Mutating a minibinder against a Proteus vulgaris DUF5655 protein

The binder covered a mixed surface on its target, the DUF5655 domain-containing protein from Proteus vulgaris. This surface took in a helical stretch near the N-terminus, several strand residues and the neighbouring loops, and presented aromatic, aliphatic and charged side chains. All structures and binding outcomes here were computed, not measured, and reflect how a structure prediction model judged each interface.

Target sequence: MEVRRSSYTLEDHPYIAIGASKDLYQAFRKEVLALDENVEEEFLKLYVAFKLDTNIVDVIPQVSGLLLSLNCKYTDIYDPKGICNDMTNIGHWGNGDVELRINNVSDISYAIQLIRQVIDMQIEG

Starting design, a helical minibinder of 88 residues: MVKKLMKKAEKLSKKLNDYEREQLKDALVGIYVNIATANKKQKKALKRVYKKKAKDLKEEPLPNFSEPFNEGMIVAFMIGYEKLKELQ

Predicted complex (target, then binder):
């Protein structure tokens, strides 16, 4: 990876480096990276991207949770719990139209199910 | 300096849509919480992070957000930087 003057690391994201969301992020990160050996973590200016060939989920660290942006169309995701928000045509974080928040470790399993859908969509498309 | 920046953040907040306003509020709250809970070593690291983020955002704004939001985020990071500078 090319290192630039604007390259970022975990330490540039205080909520997950030293803050209350640190443990939640590490647990979430472990599960996302386990989805596929080629998934890569990239730290950006204001959020963290998880990528295959393109972004699958962007993580916006918050004081006591993680805001997740899924790189898919809102109409294409199966969300039986109804916790995803439609960000189509609204200025928002990340590269996707679907946003949800997770607040504790028990939320991770469902978030991973949603991310698997994104990965499947990208393989088919 | 912090008071002046806070007034600017308030003025910018009035120009934001509801989502942008909530995101700016979350950023300001989070910066305040980080400073209040950080130890001495962590405060030094936070000061550098906030300065870097303010600089980088000035140089390359977020394309998916309004100009007032980008300015608001820059102001938020500057508030964090200035508060920590006062503690040194």
């Amino acid at each position: 990876m090319e290192v630039r003057r604007s390259s970022y690391t975990l330490e540039d994201h205080p909520y997950i480096a030293i803050g209350a969301s640190k443990d939640l992020y590490q647990a979430f990160r472990k599960e996302v990276l386990a989805l596929d050996e080629n998934v890569e973590e990239e730290f950006l200016k204001l959020y963290v991207a998880f990528k295959l060939d393109t972004n699958i989920v962007d993580v916006i660290p918050q004081v006591s949770g993680l805001l997740l942006s899924l790189n898919c169309k809102y109409t294409d995701i199966y969300d039986p719990k109804g916790i995803c928000n439609d960000m189509t045509n609204i200025g928002h974080w990340g590269n996707g139209d679907v946003e949800l928040r997770i607040n504790n470790v028990s939320d991770i399993s469902y978030a991973i199910q949603l991310i698997r859908q994104v990965i499947d969509m990208q393989i088919e498309g | 300096m912090v008071k002046k920046l806070m007034k600017k953040a308030e003025k910018l907040s009035k120009k934001l849509n509801d989502y942008e306003r909530e995101q700016l509020k979350d950023a300001l709250v989070g910066i305040y919480v980080n400073i209040a809970t950080a130890n001495k070593k962590q405060k030094k690291a936070l000061k550098r992070v906030y300065k870097k983020k303010a600089k980088d955002l000035k140089e390359e704004p977020l394309p998916n957000f309004s100009e007032p939001f980008n300015e608001g985020m820059i102001v938020a990071f500057m508030i964090g930087y200035e508060k920590l500078k006062e503690l040194q």

Step 1 changed Ala27 to Arg in the binder's second helix, where the alanine only grazed target Tyr15. Given this mutation, the variant was expected to far surpass the starting design in binding. The backbone of Arg27 hydrogen-bonded to target Tyr15, binder Asp26 met target Gln62, and binder Lys53 bonded to the backbone of target Lys45, though some other contacts lapsed. The longer side chain may have helped the whole interface settle. This variant became the current lead.

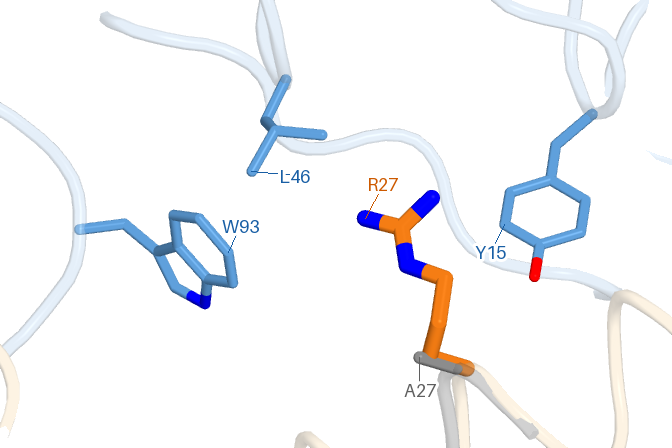
Ala27 to Arg, with the old side chain in gray, the new one in orange, and target Tyr15, Leu46 and Trp93 in blue. In every panel, a dashed line is a polar contact in that particular model; only those that persist from model to model count as bonds in the text.

Step 2 changed Tyr32 to Gly in the second helix, at a position with no lasting target contact. The mutation was predicted to leave the stability of the complex about unchanged. Glycine made no contact either, suggesting that the ring had contributed little to the interface. The lead kept its tyrosine.

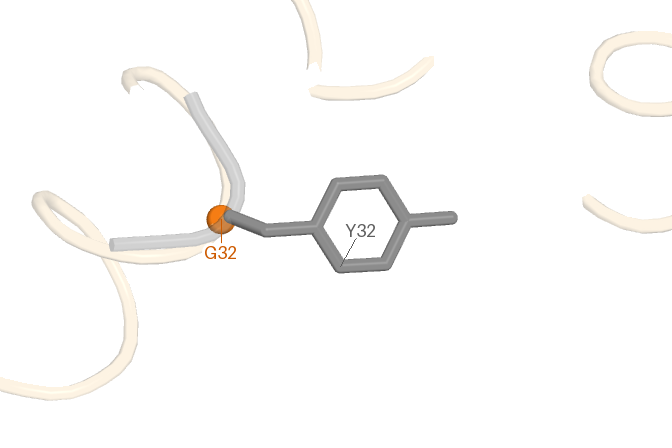
Tyr32 to Gly, with no target residue near enough to draw.

Step 3 changed Asn34 to Leu, further along the same helix, where the asparagine rested against target Tyr15. This yielded a binder modelled to grip the target more firmly than the current lead. Leucine lay against both Pro14 and Tyr15 of the target, while binder Asp26 let go of target Gln62. A nonpolar side chain probably suited those rings better than an amide did. The mutation was carried forward.

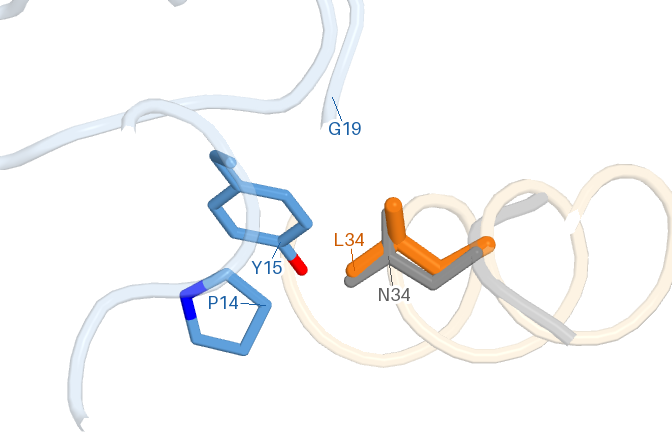
Asn34 to Leu beside target Pro14, Tyr15 and Gly19.

Step 4 combined Val49 to Lys and Asp56 to Met in the third helix. The valine touched target Asp12 and Pro14, and the aspartate hydrogen-bonded to target Tyr8 and leaned on target Lys45. The variant was expected to fall far short of the current lead in binding. It could not be placed reliably on the target, so its contacts were unknown. Either crowding at the valine site or loss of the aspartate's hydrogen bond could have contributed, and both mutations were dropped.

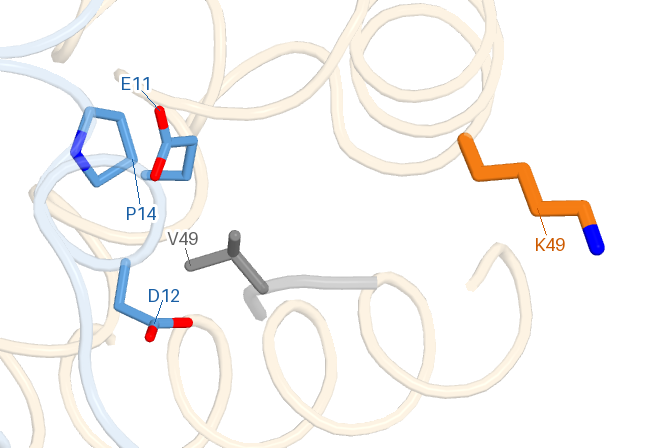
Val49 to Lys near target Glu11, Asp12 and Pro14, with the variant overlaid on the earlier design's pose.

Step 5 combined Ile31 to Thr in the second helix with Lys83 to Arg in the fourth. The isoleucine brushed target Tyr15, and the lysine had no regular partner on the target. Together the mutations were predicted to stabilize the complex. Neither new residue held a target contact, but binder Asp26 gained hydrogen bonds to target Tyr15, replacing the one from binder Arg27, and returned to target Gln62. The benefit seemed indirect and could not be assigned to either mutation. Both entered the lead.

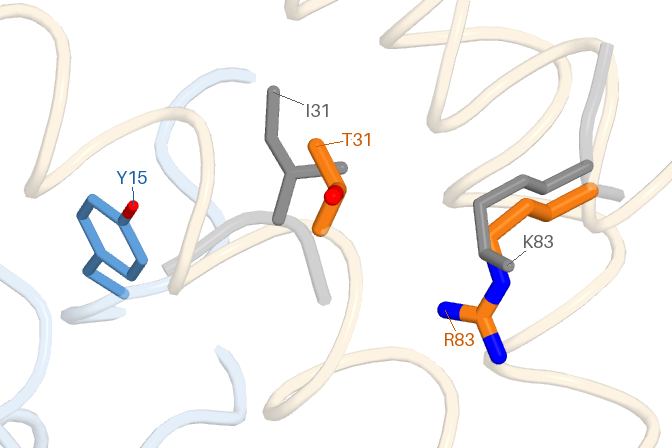
Ile31 to Thr and Lys83 to Arg, shown with target Tyr15.

Step 6 changed Lys53 to Met in the third helix. The lysine lay against target Asp12 and Lys45 and hydrogen-bonded to the backbone of each. The resulting binder was modelled to hold the target far less firmly than the current lead. Methionine only skimmed target Asp12, and hydrogen bonds from binder Gln23 to target Trp93 and from binder Asp26 to target Tyr15 also disappeared. The lysine's amino group had probably tied two target segments together, which methionine could not do. The mutation was discarded.

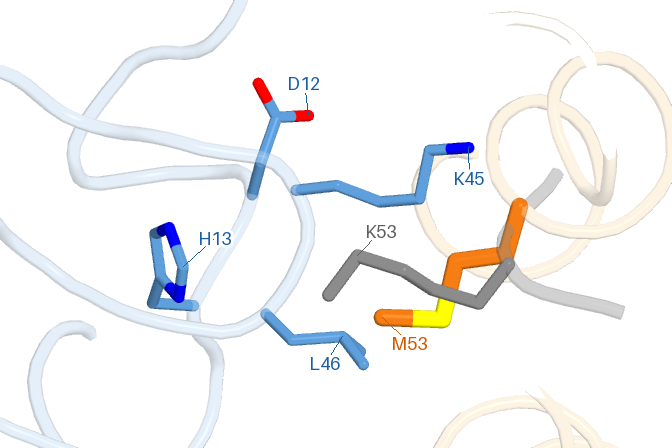
Lys53 to Met among target Asp12, His13, Lys45 and Leu46.

Step 7 changed Val29 to Ala in the second helix, where the valine made glancing contact with target Val63. The variant was expected to roughly equal the current lead in binding. Alanine kept the same faint contact, so the extra methyl groups apparently added little. The lead stayed as it was.

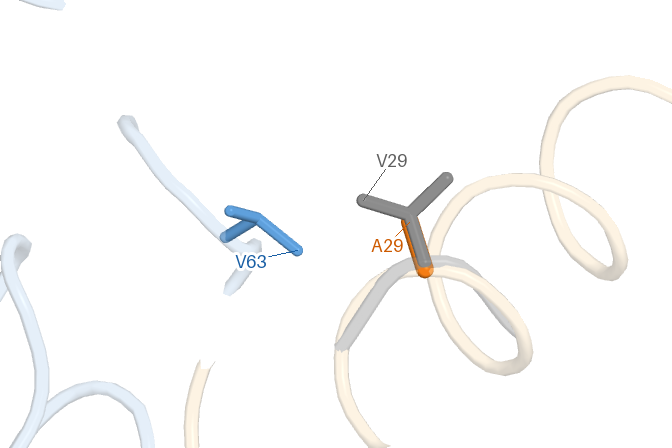
Val29 to Ala next to target Val63.

Step 8 changed Tyr19 to Arg, early in the second helix. The tyrosine nestled against target Met87, Ile90, His92 and Glu99 and hydrogen-bonded to that glutamate. The predicted outcome was a less stable complex. Arginine still touched target Met87 and His92, formed a salt bridge with Glu99 and bonded to the backbone of Gly91, but no longer reached Ile90. The new polar contacts apparently did not make up for the fit of the aromatic ring, and tyrosine was retained.

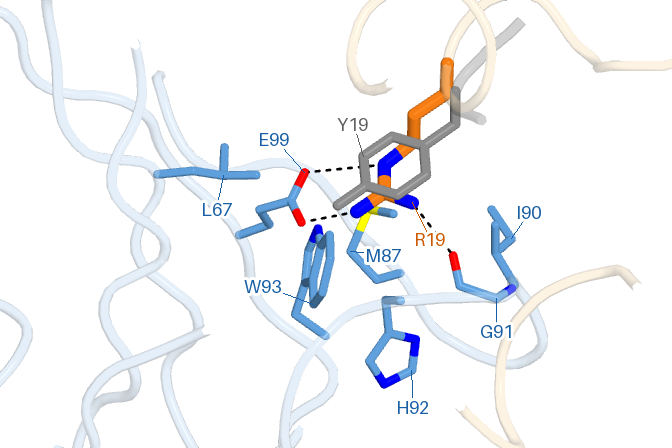
Tyr19 to Arg, with target residues including Met87, Ile90, Gly91, His92 and Glu99.

Step 9 changed Leu62 to Arg in the loop after the third helix, where the leucine sat against target Leu46 and Trp93. This gave a binder with a weaker predicted grip than the current lead. Arginine stayed on target Leu46 but traded packing against Trp93 for a hydrogen bond to its backbone, and binder Lys53 lost its packing against target Lys45. Reduced nonpolar contact and a positive charge near that target lysine were plausible costs. The mutation was not kept.

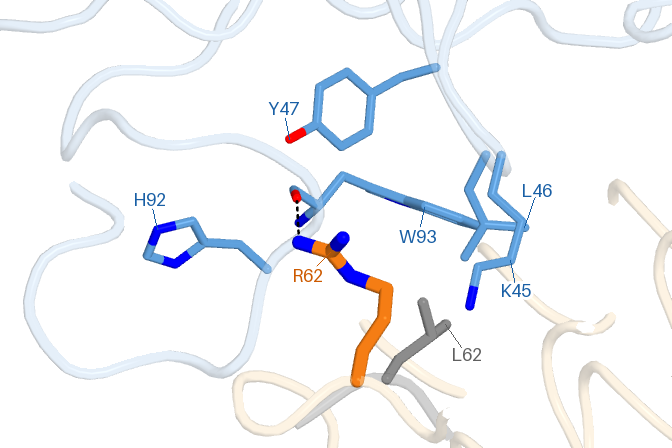
Leu62 to Arg, with target residues including Lys45, Leu46 and Trp93.

Step 10 combined Asp26 to Asn in the second helix with Lys52 to Phe in the third. The aspartate hydrogen-bonded to target Tyr15 and the backbone of target Val63 and also touched target Gln62, while the lysine lay along target Tyr8. Given both mutations, binding was expected to fall well below that of the current lead. The binder shifted on the target, leaving Asn26 in faint contact with target Leu46 and Trp93, and Phe52 without a steady partner. Disruption of the aspartate's hydrogen bonds was one possible cause, but neither mutation was tested alone. The pair was set aside.

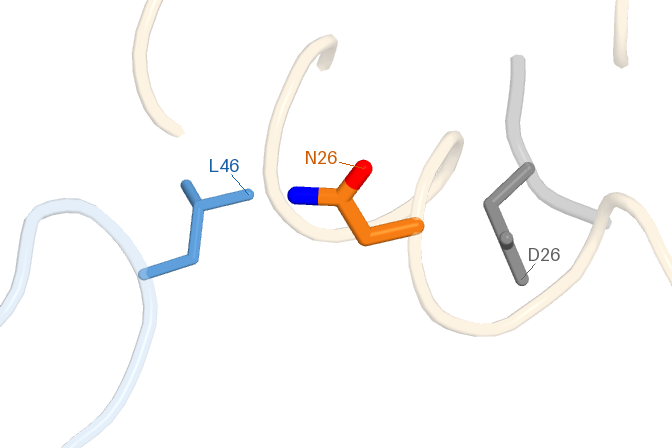
Asp26 to Asn near target Leu46, with the old binder overlaid on the new pose.

Step 11 changed Leu62 to Glu, again replacing the loop leucine that touched target Leu46 and Trp93. The complex was computed to be about as stable as before. Glutamate kept the contact with target Leu46, lost Trp93 and formed a salt bridge with target Lys45. That bridge may have repaid the lost packing, an option closed to the positively charged arginine. The lead kept leucine.

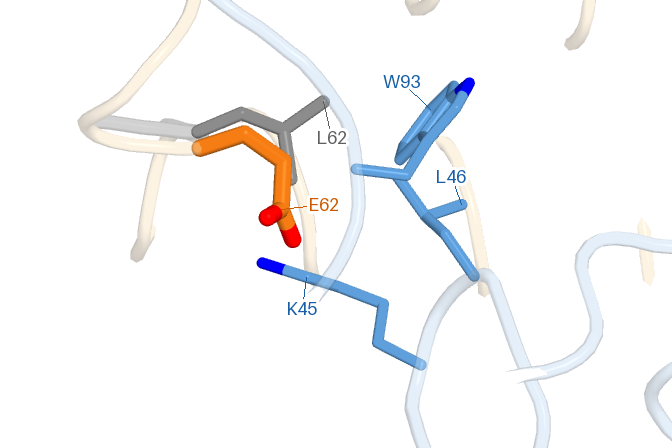
Leu62 to Glu beside target Lys45, Leu46 and Trp93.

Step 12 changed Lys53 to Ile, replacing the third-helix residue that linked the backbones of target Asp12 and Lys45. This yielded a binder predicted to grip far less firmly than the current lead. Isoleucine made no sustained target contact, and binder Gln23 again lost its bond to target Trp93. As with methionine, a nonpolar side chain seemed unable to stand in for a long, charged hydrogen-bond donor. Lysine stayed.

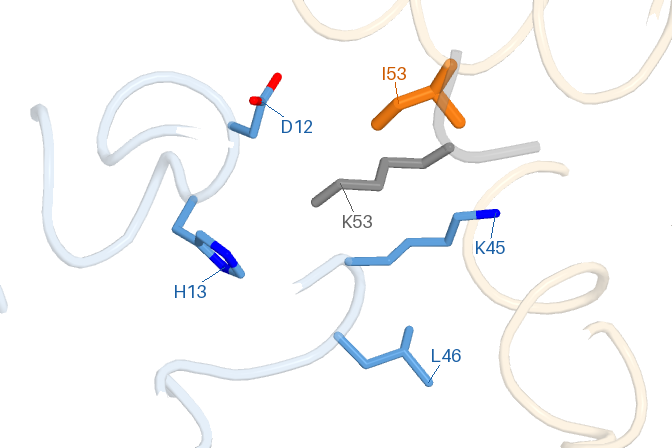
Lys53 to Ile among target Asp12, His13, Lys45 and Leu46.

Step 13 changed Asn64 to Thr in the loop before the fourth helix, where the asparagine lightly touched target Gly91, His92 and Gly94. The variant was expected to bind about as well as the current lead. Threonine added a hydrogen bond to the backbone of target His92, perhaps worth little more than the bonds to water it displaced. It was not adopted.

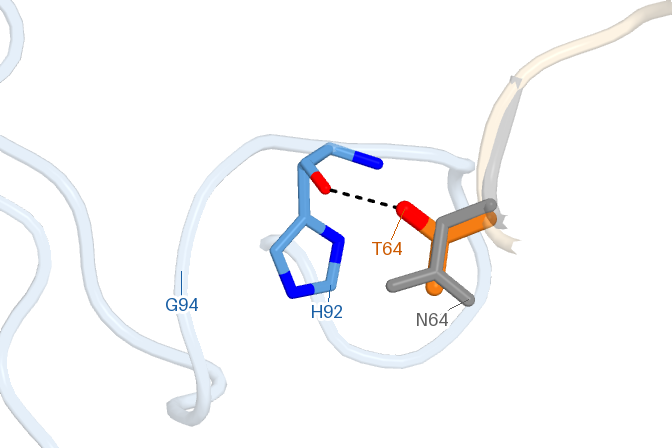
Asn64 to Thr near target His92 and Gly94.

Step 14 changed Asn17 to Leu in the loop before the second helix, where the asparagine had no persistent target contact. The predicted stability of the complex was essentially unchanged. Leucine did not engage the target either, so its nonpolar surface presumably went unused. The lead was unaltered.

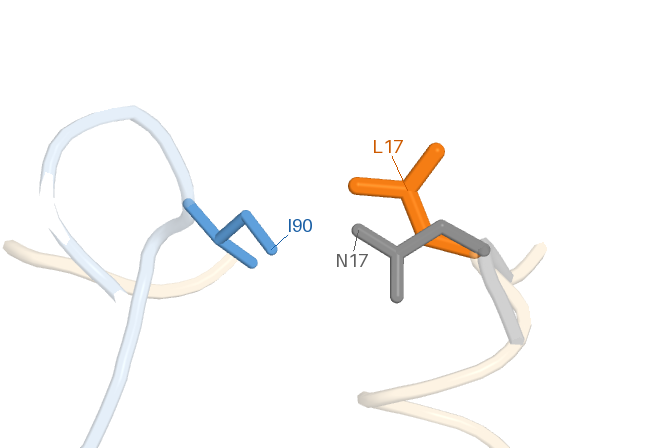
Asn17 to Leu, shown with target Ile90.

Step 15 combined Phe69 to Ala and Phe77 to Trp in the fourth helix, whose rings rested on target Trp93 and Leu46, respectively. The resulting binder had a much looser modelled grip than the current lead. Ala69 no longer reached the target, Trp77 scarcely met target Leu46, and binder Lys53 lost its packing against target Asp12 and Lys45. Removing one ring and enlarging the other probably spoiled the nonpolar fit, although their separate effects were unknown. Neither was kept.

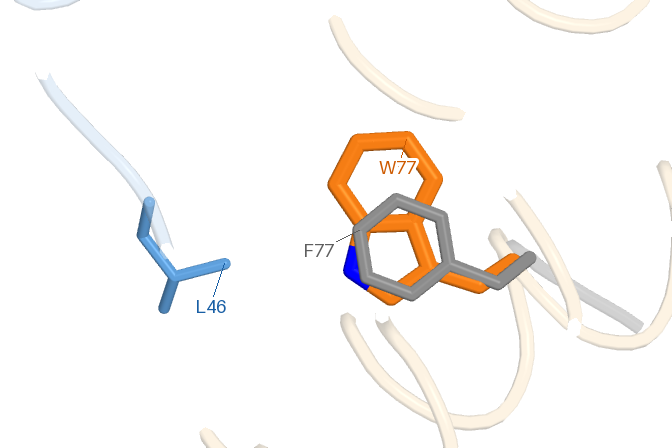
Phe77 to Trp next to target Leu46.

Step 16 changed Arg27 to Lys in the second helix. In the current lead, the arginine lay against target Tyr15 and hydrogen-bonded to the backbone of target Leu46. Given lysine, the variant was expected to roughly match the lead in binding. It kept the tyrosine contact without the hydrogen bond, suggesting that a long, positively charged side chain mattered more than arginine's particular head group. Arginine remained in the lead.

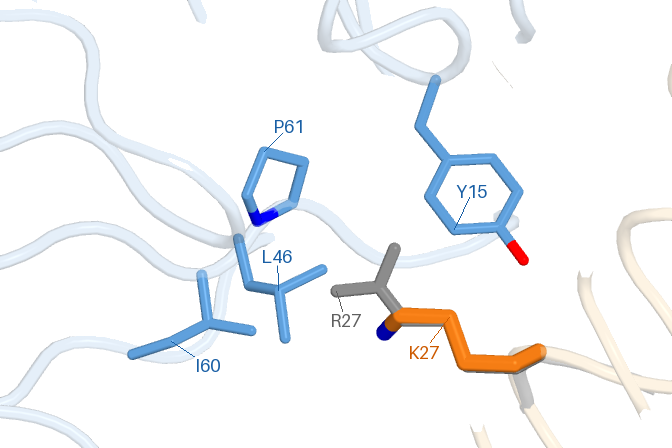
Arg27 to Lys among target Tyr15, Leu46, Ile60 and Pro61.

Step 17 changed Tyr19 to Ile, at the second-helix position that contacted target Met87, Ile90, His92 and Glu99. The mutation was predicted to destabilize the complex. Isoleucine reached only target Met87 and could not hydrogen-bond to the glutamate. Taken with the arginine result, this suggested that the site favored a broad ring and a polar tip together. The lead kept tyrosine.

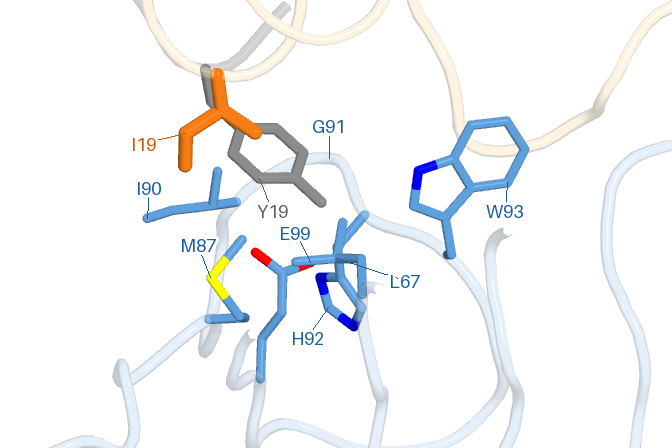
Tyr19 to Ile, with target residues including Met87, Ile90, His92 and Glu99.

Step 18 combined Lys3 to Glu in the first helix with Lys25 to Asp in the second. Neither lysine was in steady contact with the target. The pair yielded a binder computed to grip about as firmly as the current lead. The acidic replacements also stayed clear of the target, which probably explained why reversing the charges mattered so little. They were not carried forward.

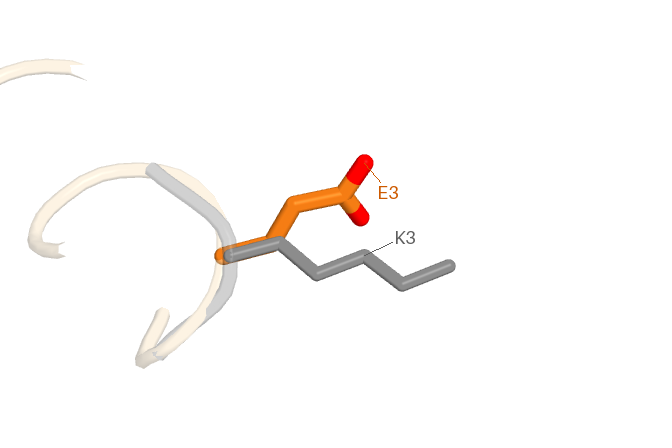
Lys3 to Glu, with no target residue close enough to appear.

Step 19 changed Phe65 to Val in the loop before the fourth helix, where the ring spread across target Gly91, His92 and Trp93. The variant was expected to fall short of the current lead in binding. Valine touched only target His92, and binder Gln23 lost its hydrogen bond to target Trp93, although binder Arg27 gained contact with that tryptophan. The smaller side chain probably covered too little of the target loop, and it was not kept.

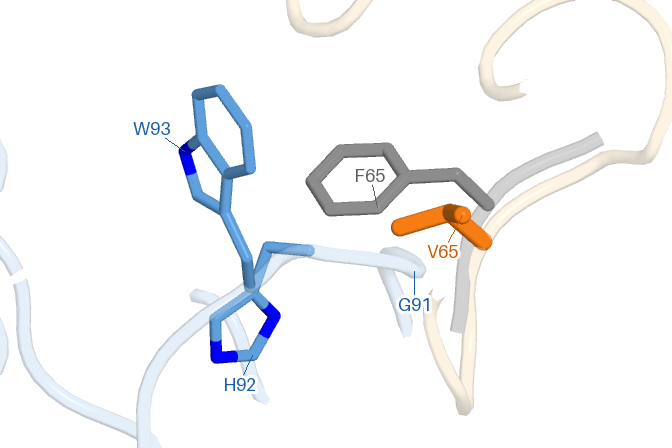
Phe65 to Val beside target Gly91, His92 and Trp93.

The best design overall was the lead from step 5, carrying Ala27 to Arg, Ile31 to Thr, Asn34 to Leu and Lys83 to Arg. It was predicted to bind far better than the starting design, and its interface was modelled with confidence.

Final design: MVKKLMKKAEKLSKKLNDYEREQLKDRLVGTYVLIATANKKQKKALKRVYKKKAKDLKEEPLPNFSEPFNEGMIVAFMIGYERLKELQ

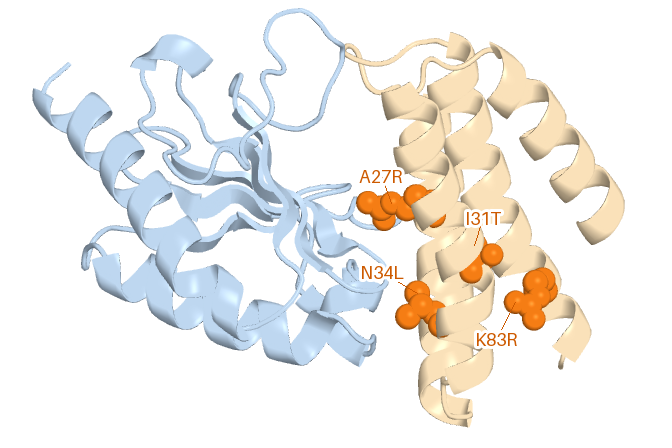
The whole final complex, with the target in pale blue, the binder in pale orange and the side chains that differ from the start as orange spheres.

Around target Pro14 and Tyr15, the predictions favored a long, basic side chain at binder position 27, either arginine or lysine, and leucine over asparagine at position 34. They strongly favored keeping binder Lys53, which donated hydrogen bonds to the backbones of target Asp12 and Lys45. Along the target loop from Met87 to Trp93 they favored aromatic rings, with binder Tyr19 also bonding to target Glu99 and binder Phe65 covering target Gly91 to Trp93. Binder position 62 accepted either leucine for packing or glutamate for a salt bridge to target Lys45. Binder Thr31 and Arg83 were supported only as a pair.

The predictions argued against methionine or isoleucine at binder position 53, arginine at 62, and giving up the rings at 19 or 65. They also favored preserving the binder pairs Val49 and Asp56, Asp26 and Lys52, and Phe69 and Phe77, without showing which member of each mattered more. The mutations tried at binder positions 3, 17, 25, 29, 32 and 64, where the original residues had little or no target contact, left predicted binding about the same.